How can a protein grip a surface that mixes greasy side chains, charged ones and a strand's polar backbone? Any polar group it shields from water needs a new partner, while the nonpolar parts need a close fit. That is the problem posed by PqqD, the peptide chaperone of pyrroloquinoline quinone biosynthesis.

Here is the target: MTWRPVLARTVALRHDRVRDTDLLLLPERVVVLHGRAGGVLRLCDGSRAVPEIVAVLSAAFPGAPVAAEVPEFLSALRKEGWLR

Here is our starting nanobody: EVQLLESGGGEVQPGGSLRLSCAASGFTFSKYTMSWYRQAPGKQREWVSTITSGGSTDYAESVKGRFTISRDNAKNTLYLQMSSLRAEDTAVYYCAAKPSFLRISQGESSPAKEYWGQGTLVTVKP

Here is the predicted structure of the unmutated complex.
């Protein structure tokens, strides 16, 4: 089974133009996204499997530890119920 | 205060092996993503390898299959096992504790600090 992550229906991704930072809007609170976290979540639209997301980001950021961090990040958000 | 102290560098023949260590103090080592970087004379510092707090690893293409990153959280120590060394691996190797590439936080955001060691020299003789 190939997981193609997408934000849970109760979760929204927004960009705060004043602070130039991405926010994850949850039913009861707001979470701030740092580094490239917002960019990763923009790829999570249901059209890409995790290996495809890693491939896109590895090409864009070849000096970053994409293969190590991205799958762990997505799994953690799935465990929280923020990705499906 | 945070300290990162690399050791284990030295001279080695092509094809040889070295194990680098980085002793860490002044922060909660087990919660940090740790990396190795290197800088050859006259070149920009380049990423070598990363190990996350969860134990996932990643390597630059130039070192895959030859280098192995590991950590011992009980000893607050980061390691790099280097084998099949080549002349192009000659560089000063730096230990780094950098913020995760991907972070989330609640409330006020603050930049996470990054920390660097002073480096240990690895020379692979031609």
């Amino acid at each position: 089974m190939t997981w193609r992550p997408v934000l849970a229906r109760t979760v929204a991704l927004r960009h705060d133009r004043v602070r130039d930072t991405d926010l994850l809007l949850l039913p009861e609170r707001v979470v701030v996204l740092h580094g490239r976290a917002g960019g990763v979540l923009r790829l999570c639209d249901g059209s890409r499997a995790v290996p495809e997301i890693v491939a896109v980001l590895s090409a864009a950021f070849p000096g970053a530890p994409v293969a190590a961090e991205v799958p762990e990040f997505l799994s953690a958000l799935r465990k929280e119920g923020w990705l499906r | 205060e945070v300290q990162l102290l690399e050791s284990g560098g030295g001279e080695v023949q092509p094809g040889g092996s070295l194990r680098l260590s980085c002793a860490a103090s002044g922060f909660t080592f087990s919660k940090y993503t740790m990396s190795w970087y290197r800088q050859a004379p006259g070149k920009q510092r380049e990423w070598v390898s990363t190990i996350t707090s969860g134990g996932s690893t990643d390597y630059a293409e130039s070192v895959k299959g030859r280098f192995t990153i590991s950590r011992d959280n009980a000893k607050n120590t980061l390691y790099l096992q280097m084998s099949s060394l080549r002349a192009e691996d000659t560089a000063v190797y730096y230990c780094a504790a950098k913020p995760s590439f991907l972070r989330i936080s609640q409330g006020e955001s603050s930049p996470a600090k990054e920390y660097w060691g002073q480096g240990t020299l690895v020379t692979v003789k031609p």

All structures and binding outcomes here are computed, and none has been measured. Numbering runs sequentially along each chain, without an antibody scheme. Mutated residues are always the binder's, and the residues they touch are the target's. Each design is compared with the baseline, the best so far.

## T50F+S105N

Binder T50, in the CDR2 loop, rests against target P65. In CDR3, S105 pairs its backbone with V32 and hydrogen-bonds to H34. Is T50F+S105N deleterious to binding? Yes, severely so in the prediction. No reliable pose emerges; phenylalanine may crowd P65, or asparagine may fit poorly beside the strand.

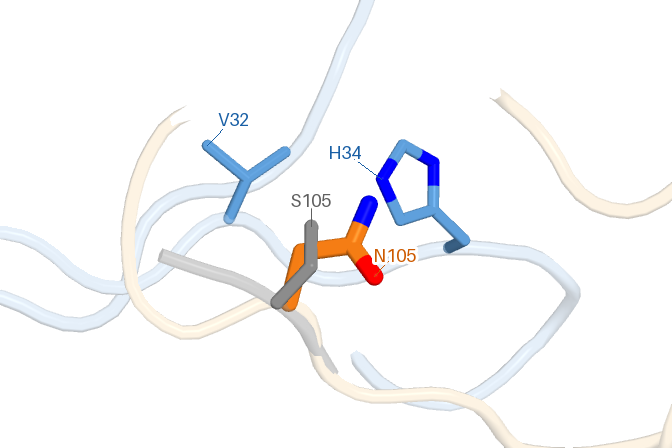
S105N beside target V32 and H34, with the old side chain gray, the new one orange and the target blue. Each close-up shows one of several predicted models, with close polar atoms joined by dashes; the description keeps to bonds found in a majority of the models.

## L102Y+S105P

CDR3's L102 nestles among target R36, A37, V40, E69, V70 and F73, while S105 pairs with V32. How does L102Y+S105P alter recognition? Predicted recognition worsens sharply, and the binder cannot be placed confidently. Proline lacks the amide hydrogen used in strand pairing, and tyrosine may overfill the pocket.

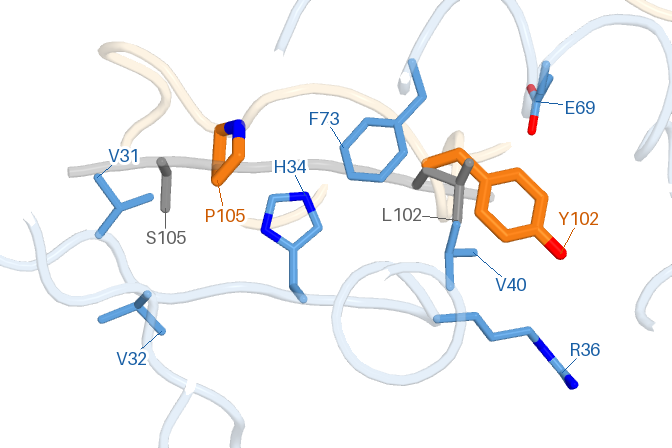
L102Y+S105P with target V32, H34, R36, V40 and F73.

## L102D+Q106Y

L102 fills that largely nonpolar pocket, whereas Q106 only grazes target R29, V30 and V31. In what direction, if any, would L102D+Q106Y move binding? Far downward, the model says, without a dependable structure. Burying aspartate's charge is a plausible cost.

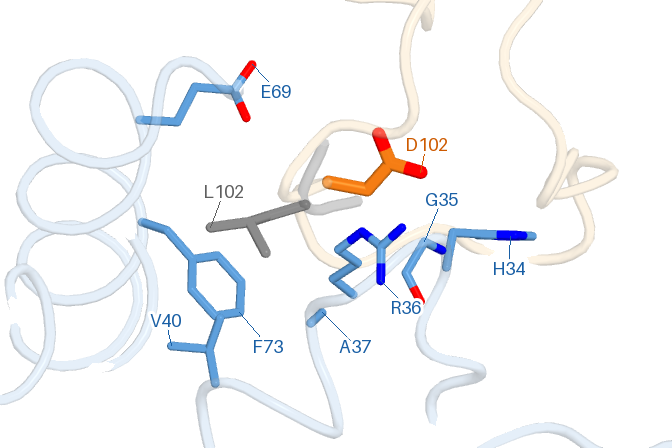
L102D among target R36, A37, V40, E69 and F73.

## T33S+P99D

CDR1's T33 brushes target E69, and CDR3's P99 has no lasting contact. A basic question: what does T33S+P99D do to affinity? It raises predicted affinity greatly, and both mutations enter the baseline.

S33 still only brushes E69 and D99 finds no steady partner, although binder D58 now also touches A68. These contacts hardly explain the gain. Perhaps replacing proline lets CDR3 settle more comfortably, but neither mutation is tested alone.

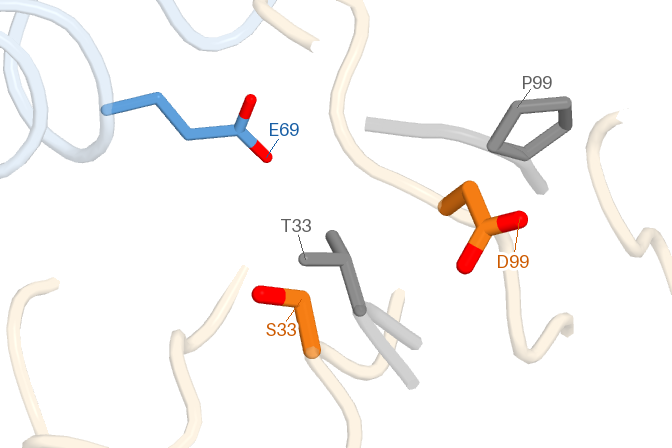
T33S+P99D with target E69.

## D58Y+L102I

CDR2's D58 lies against target P65, A67 and A68 and hydrogen-bonds to the backbone of V66 and A67; L102 occupies the pocket by F73. Does D58Y+L102I lose or gain affinity? It is predicted to lose heavily, with no convincing pose. Aspartate probably caps the start of the target helix, a job tyrosine suits poorly, and isoleucine's different branching may matter too.

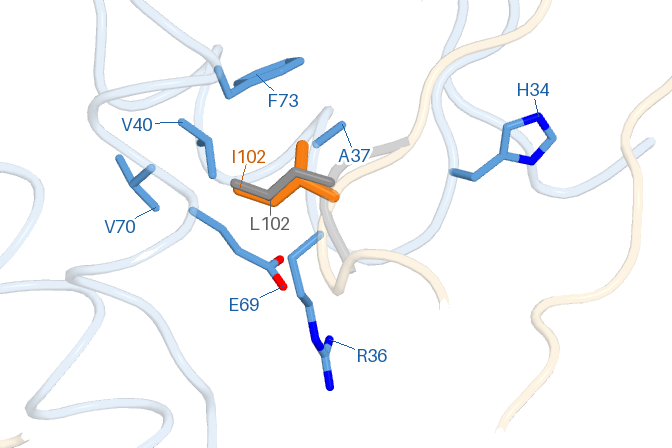
L102I among target R36, A37, E69, V70 and F73.

## S100R+R103H

In CDR3, S100 hydrogen-bonds to target E69, and R103 lies along H34, backbone bonded to backbone. Would S100R+R103H be a gain or a loss? A large predicted loss, with the geometry unresolved. Arginine near glutamate sounds attractive, but it may not fit where serine does, and histidine may disturb the pairing.

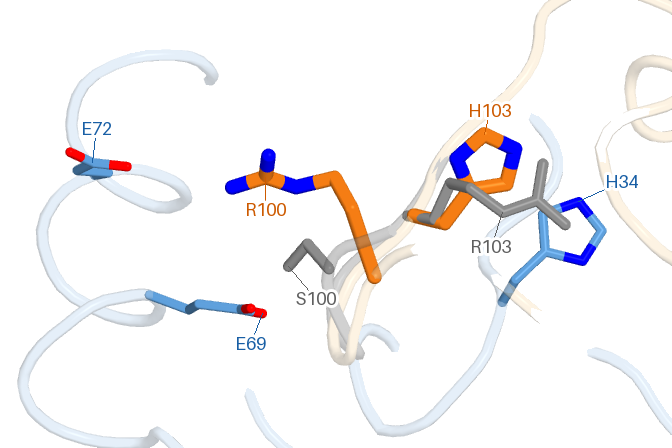
S100R+R103H with target H34, E69 and E72.

## F101I+I104W

CDR3's F101 bonds to the backbone of target R36 and touches R36, A64, P65, V66 and E69. I104 meets V31, L33, F73 and L77. Is F101I+I104W deleterious? Yes, strongly, by computation, and no trustworthy complex results. Both replacements are hydrophobic, which suggests that shape matters as well as greasiness.

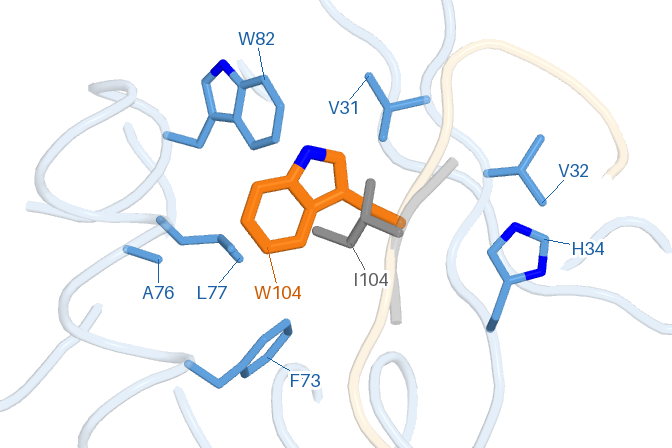
I104W near target V31, F73, L77 and W82.

## G107D+E108R

Farther along CDR3, G107 skims target V30 and V32, and E108 has no regular partner. How does G107D+E108R alter recognition? Modelled recognition improves, and both mutations join the baseline.

The backbone of D107 hydrogen-bonds to H34, while R108 hydrogen-bonds to T21 and leans on R19. The added contacts may outweigh the repulsion between the arginines, though we cannot divide the credit between the mutations.

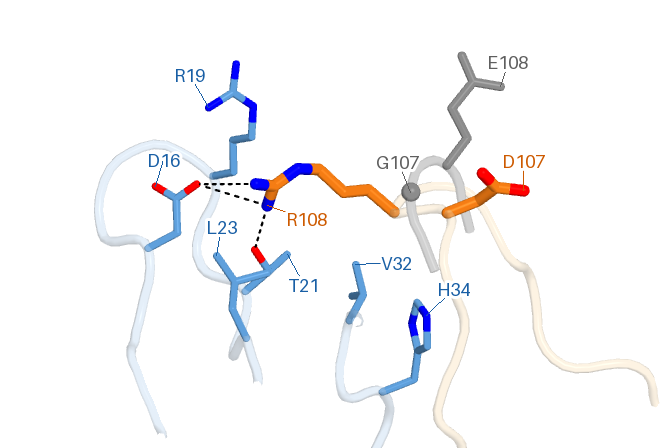
G107D+E108R near target R19, T21 and H34, with the old binder laid onto the new pose.

## D58V+R108I

D58 holds the target backbone at V66 and A67, and R108 reaches R19 and T21. Which way, if any, would D58V+R108I move binding? Steeply downward, in the model.

V58 still touches A67 and A68, and I108 touches R19, but their hydrogen bonds are gone, a likely cost. Binder W47 also leaves target G63 and A64, and binder S56 leaves A68, although binder S110 picks up H34.

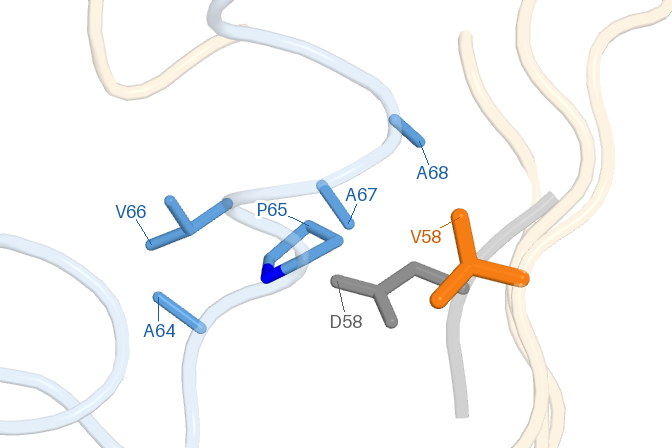
D58V beside target P65, V66, A67 and A68.

## S100G+R108D

S100 bonds to target E69, while R108 bonds to T21 beside the like-charged R19. What does S100G+R108D do to affinity? It greatly reduces predicted affinity.

D108 forms a salt bridge with R19 and touches V32, yet the T21 bond disappears and G100 scarcely reaches E69. The charge pair apparently cannot repay those losses, or perhaps glycine's added flexibility.

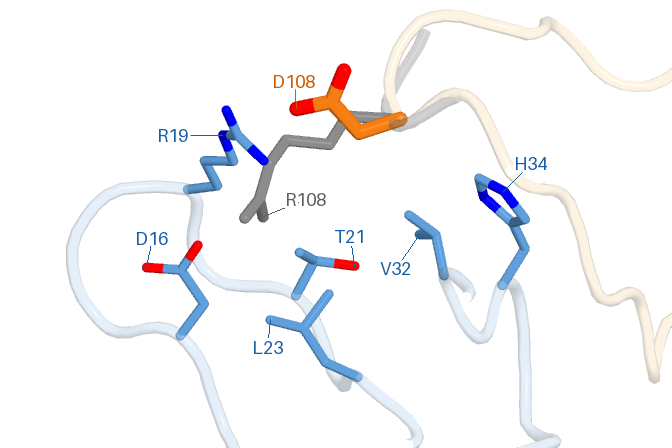
R108D near target R19, T21 and V32.

## D58P+L102P

D58 bonds to the start of the target helix, and L102 sits between V40 and F73. Can you tell me whether D58P+L102P loses or gains affinity? It loses a great deal, as computed, and has no credible pose. Proline can reproduce neither aspartate's hydrogen bonds nor leucine's reach, and may distort the backbone.

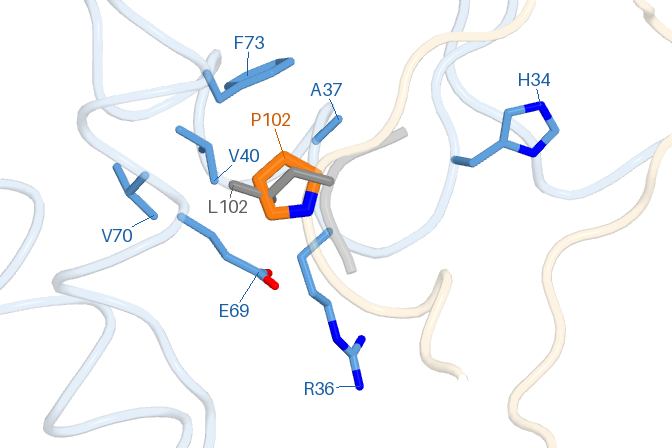
L102P among target A37, V40, V70 and F73.

## T52M+R108V

CDR2's T52 touches target A68 and hydrogen-bonds to E72; R108 bonds to T21. Would T52M+R108V be a gain or a loss? A major loss is predicted. The arrangement is uncertain, but removing side chains that donate hydrogen bonds is a reasonable suspect.

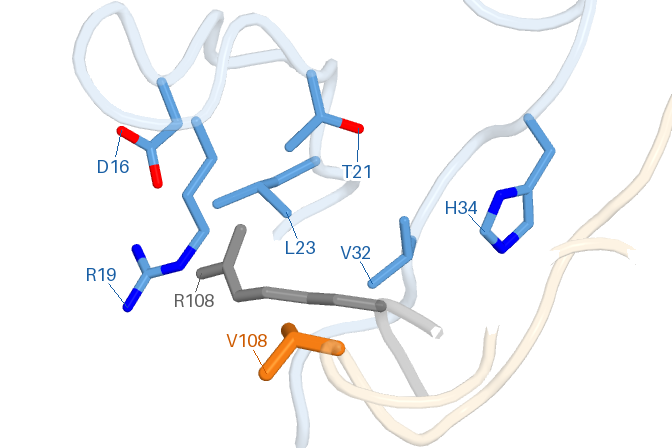
R108V near target R19 and T21.

## F101Y+I104L

F101 lies between target R36 and P65, and I104 covers the nonpolar patch that includes L77. Is F101Y+I104L deleterious? Yes, the predicted damage is large.

Y101 keeps phenylalanine's contacts, but L104 retains only V31, L33 and F73, and binder L102 loses V40. Looser packing may be responsible, though these small shifts explain so large a drop only partly.

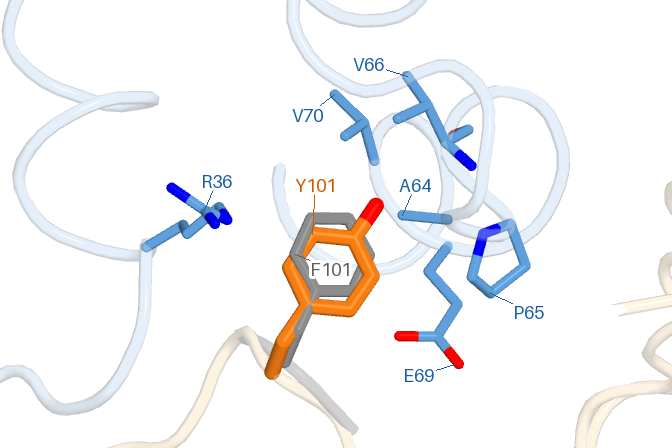
F101Y among target R36, A64, P65, V66 and E69.

## S56L+I104F

CDR2's S56 touches target A68 and hydrogen-bonds to E72, while I104 contacts V31, L33, F73 and L77. How does S56L+I104F alter recognition? It becomes much worse in the prediction.

L56 touches E72 without a hydrogen bond, and F104 trades L33 for W82. Either the missing hydroxyl or the ring's altered fit could be costly.

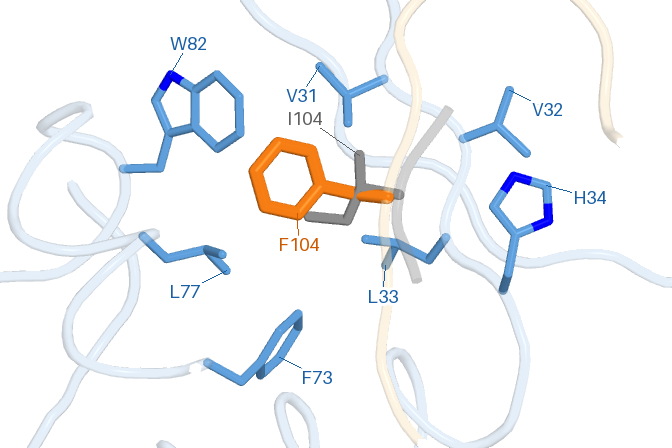
I104F among target V31, L33, F73, L77 and W82.

## R103W+S105D

R103 and S105 pair with the target backbone at H34 and V32. In what direction would R103W+S105D move binding? Far downward, by calculation, with no pose we can trust. Backbone bonds depend on side chains fitting alongside, so the added bulk or charge may upset the pairing.

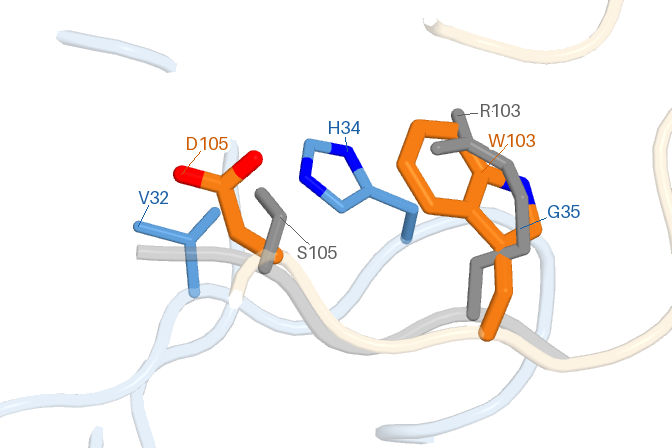
R103W+S105D beside target V32, H34 and G35.

## T50K+R108T

T50 rests on target P65, and R108 extends to R19 and T21. What does T50K+R108T do to affinity? Expected affinity falls sharply, and the binder's placement is unclear. Lysine, like phenylalanine earlier, may be too large at position 50, while threonine may fall short of T21.

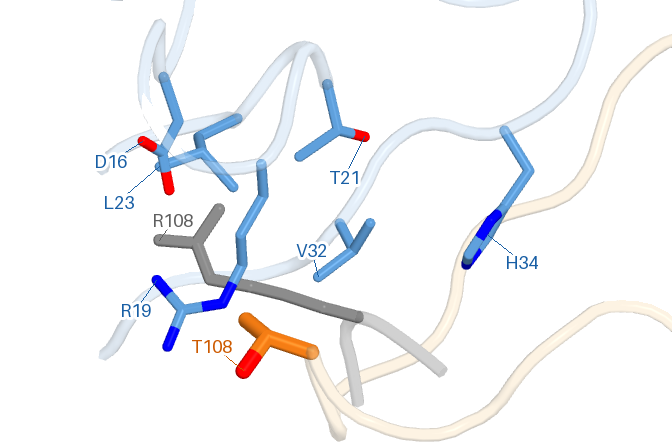
R108T near target R19 and T21.

## S56P+F101Y

S56 bonds to target E72, and F101 spreads across R36, A64, P65, V66 and E69. Does S56P+F101Y lose or gain affinity against the baseline? It loses substantially, the model predicts.

P56 touches A68 and E72 but lacks the hydrogen bond. Y101 keeps its backbone bond to R36, yet packs only against A64 and P65. Binder T52 gains E69, while binder L102 again loses V40, hinting that tyrosine shifts its neighbour.

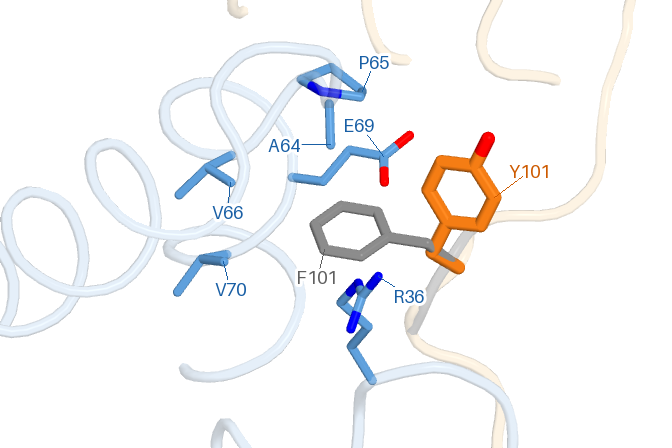
F101Y with target R36, A64, P65 and V66.

## T57F+S105M

CDR2's T57 hardly meets target A68, whereas S105 bonds to V32 and H34. Would T57F+S105M be a gain or a loss? A heavy computed loss, without a settled structure. Methionine lacks the hydroxyl that probably engages H34, though the new phenylalanine may contribute.

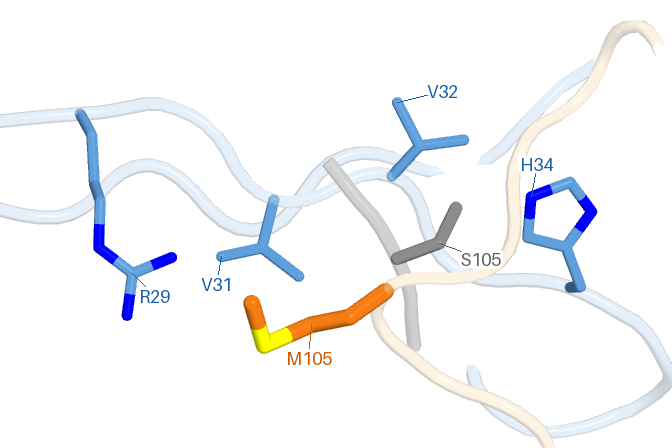
S105M beside target R29, V31, V32 and H34.

## S105D+R108D

S105 holds target V32 and H34, and R108 contacts R19 and T21. Is S105D+R108D deleterious? Yes, predicted binding is far weaker.

D105 preserves the hydrogen bonds and also presses against H34. D108, however, only skims V32 and H34, with no salt bridge this time. Clustering acids around binder D107 may push this stretch away from R19 and T21.

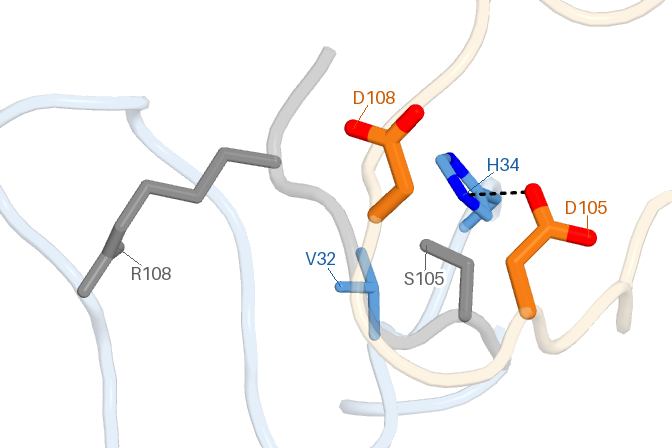
S105D+R108D near target V32 and H34, with the old binder laid onto the new pose.

## What does PqqD want?

The best design carries T33S+P99D+G107D+E108R. It is predicted to bind far better than the start, with moderate confidence in its interface.

Its sequence is: EVQLLESGGGEVQPGGSLRLSCAASGFTFSKYSMSWYRQAPGKQREWVSTITSGGSTDYAESVKGRFTISRDNAKNTLYLQMSSLRAEDTAVYYCAAKDSFLRISQDRSSPAKEYWGQGTLVTVKP

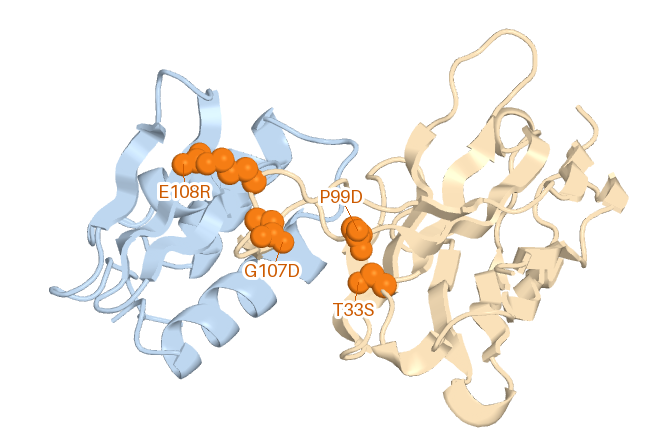
The final complex, with the target pale blue, the binder pale orange and side chains that differ from the start as orange spheres.

The predictions favor a closely fitted hydrophobic core in CDR3: F101 against target R36 and P65, L102 in the pocket by V40 and F73, and I104 over V31, L33 and L77. The backbones of binder F101, R103 and S105 pair with target R36, H34 and V32.

Around that core, they favor small hydroxyl-bearing side chains on the binder: S100 for target E69, T52 and S56 for E72, and S105 for H34. Binder D58 suits the exposed backbone at the helix start, while W47 and a compact T50 cover target P65. Binder S33 with D99, and D107 with a long, hydrogen-bonding R108, are favored as pairs.

What should we avoid? The predictions disfavor reshaping the core, putting proline or bulk at small polar contacts, and giving up hydrogen bonds for greasiness or a tempting charge pair. Because the mutations come in pairs, each preference at a single position remains an inference.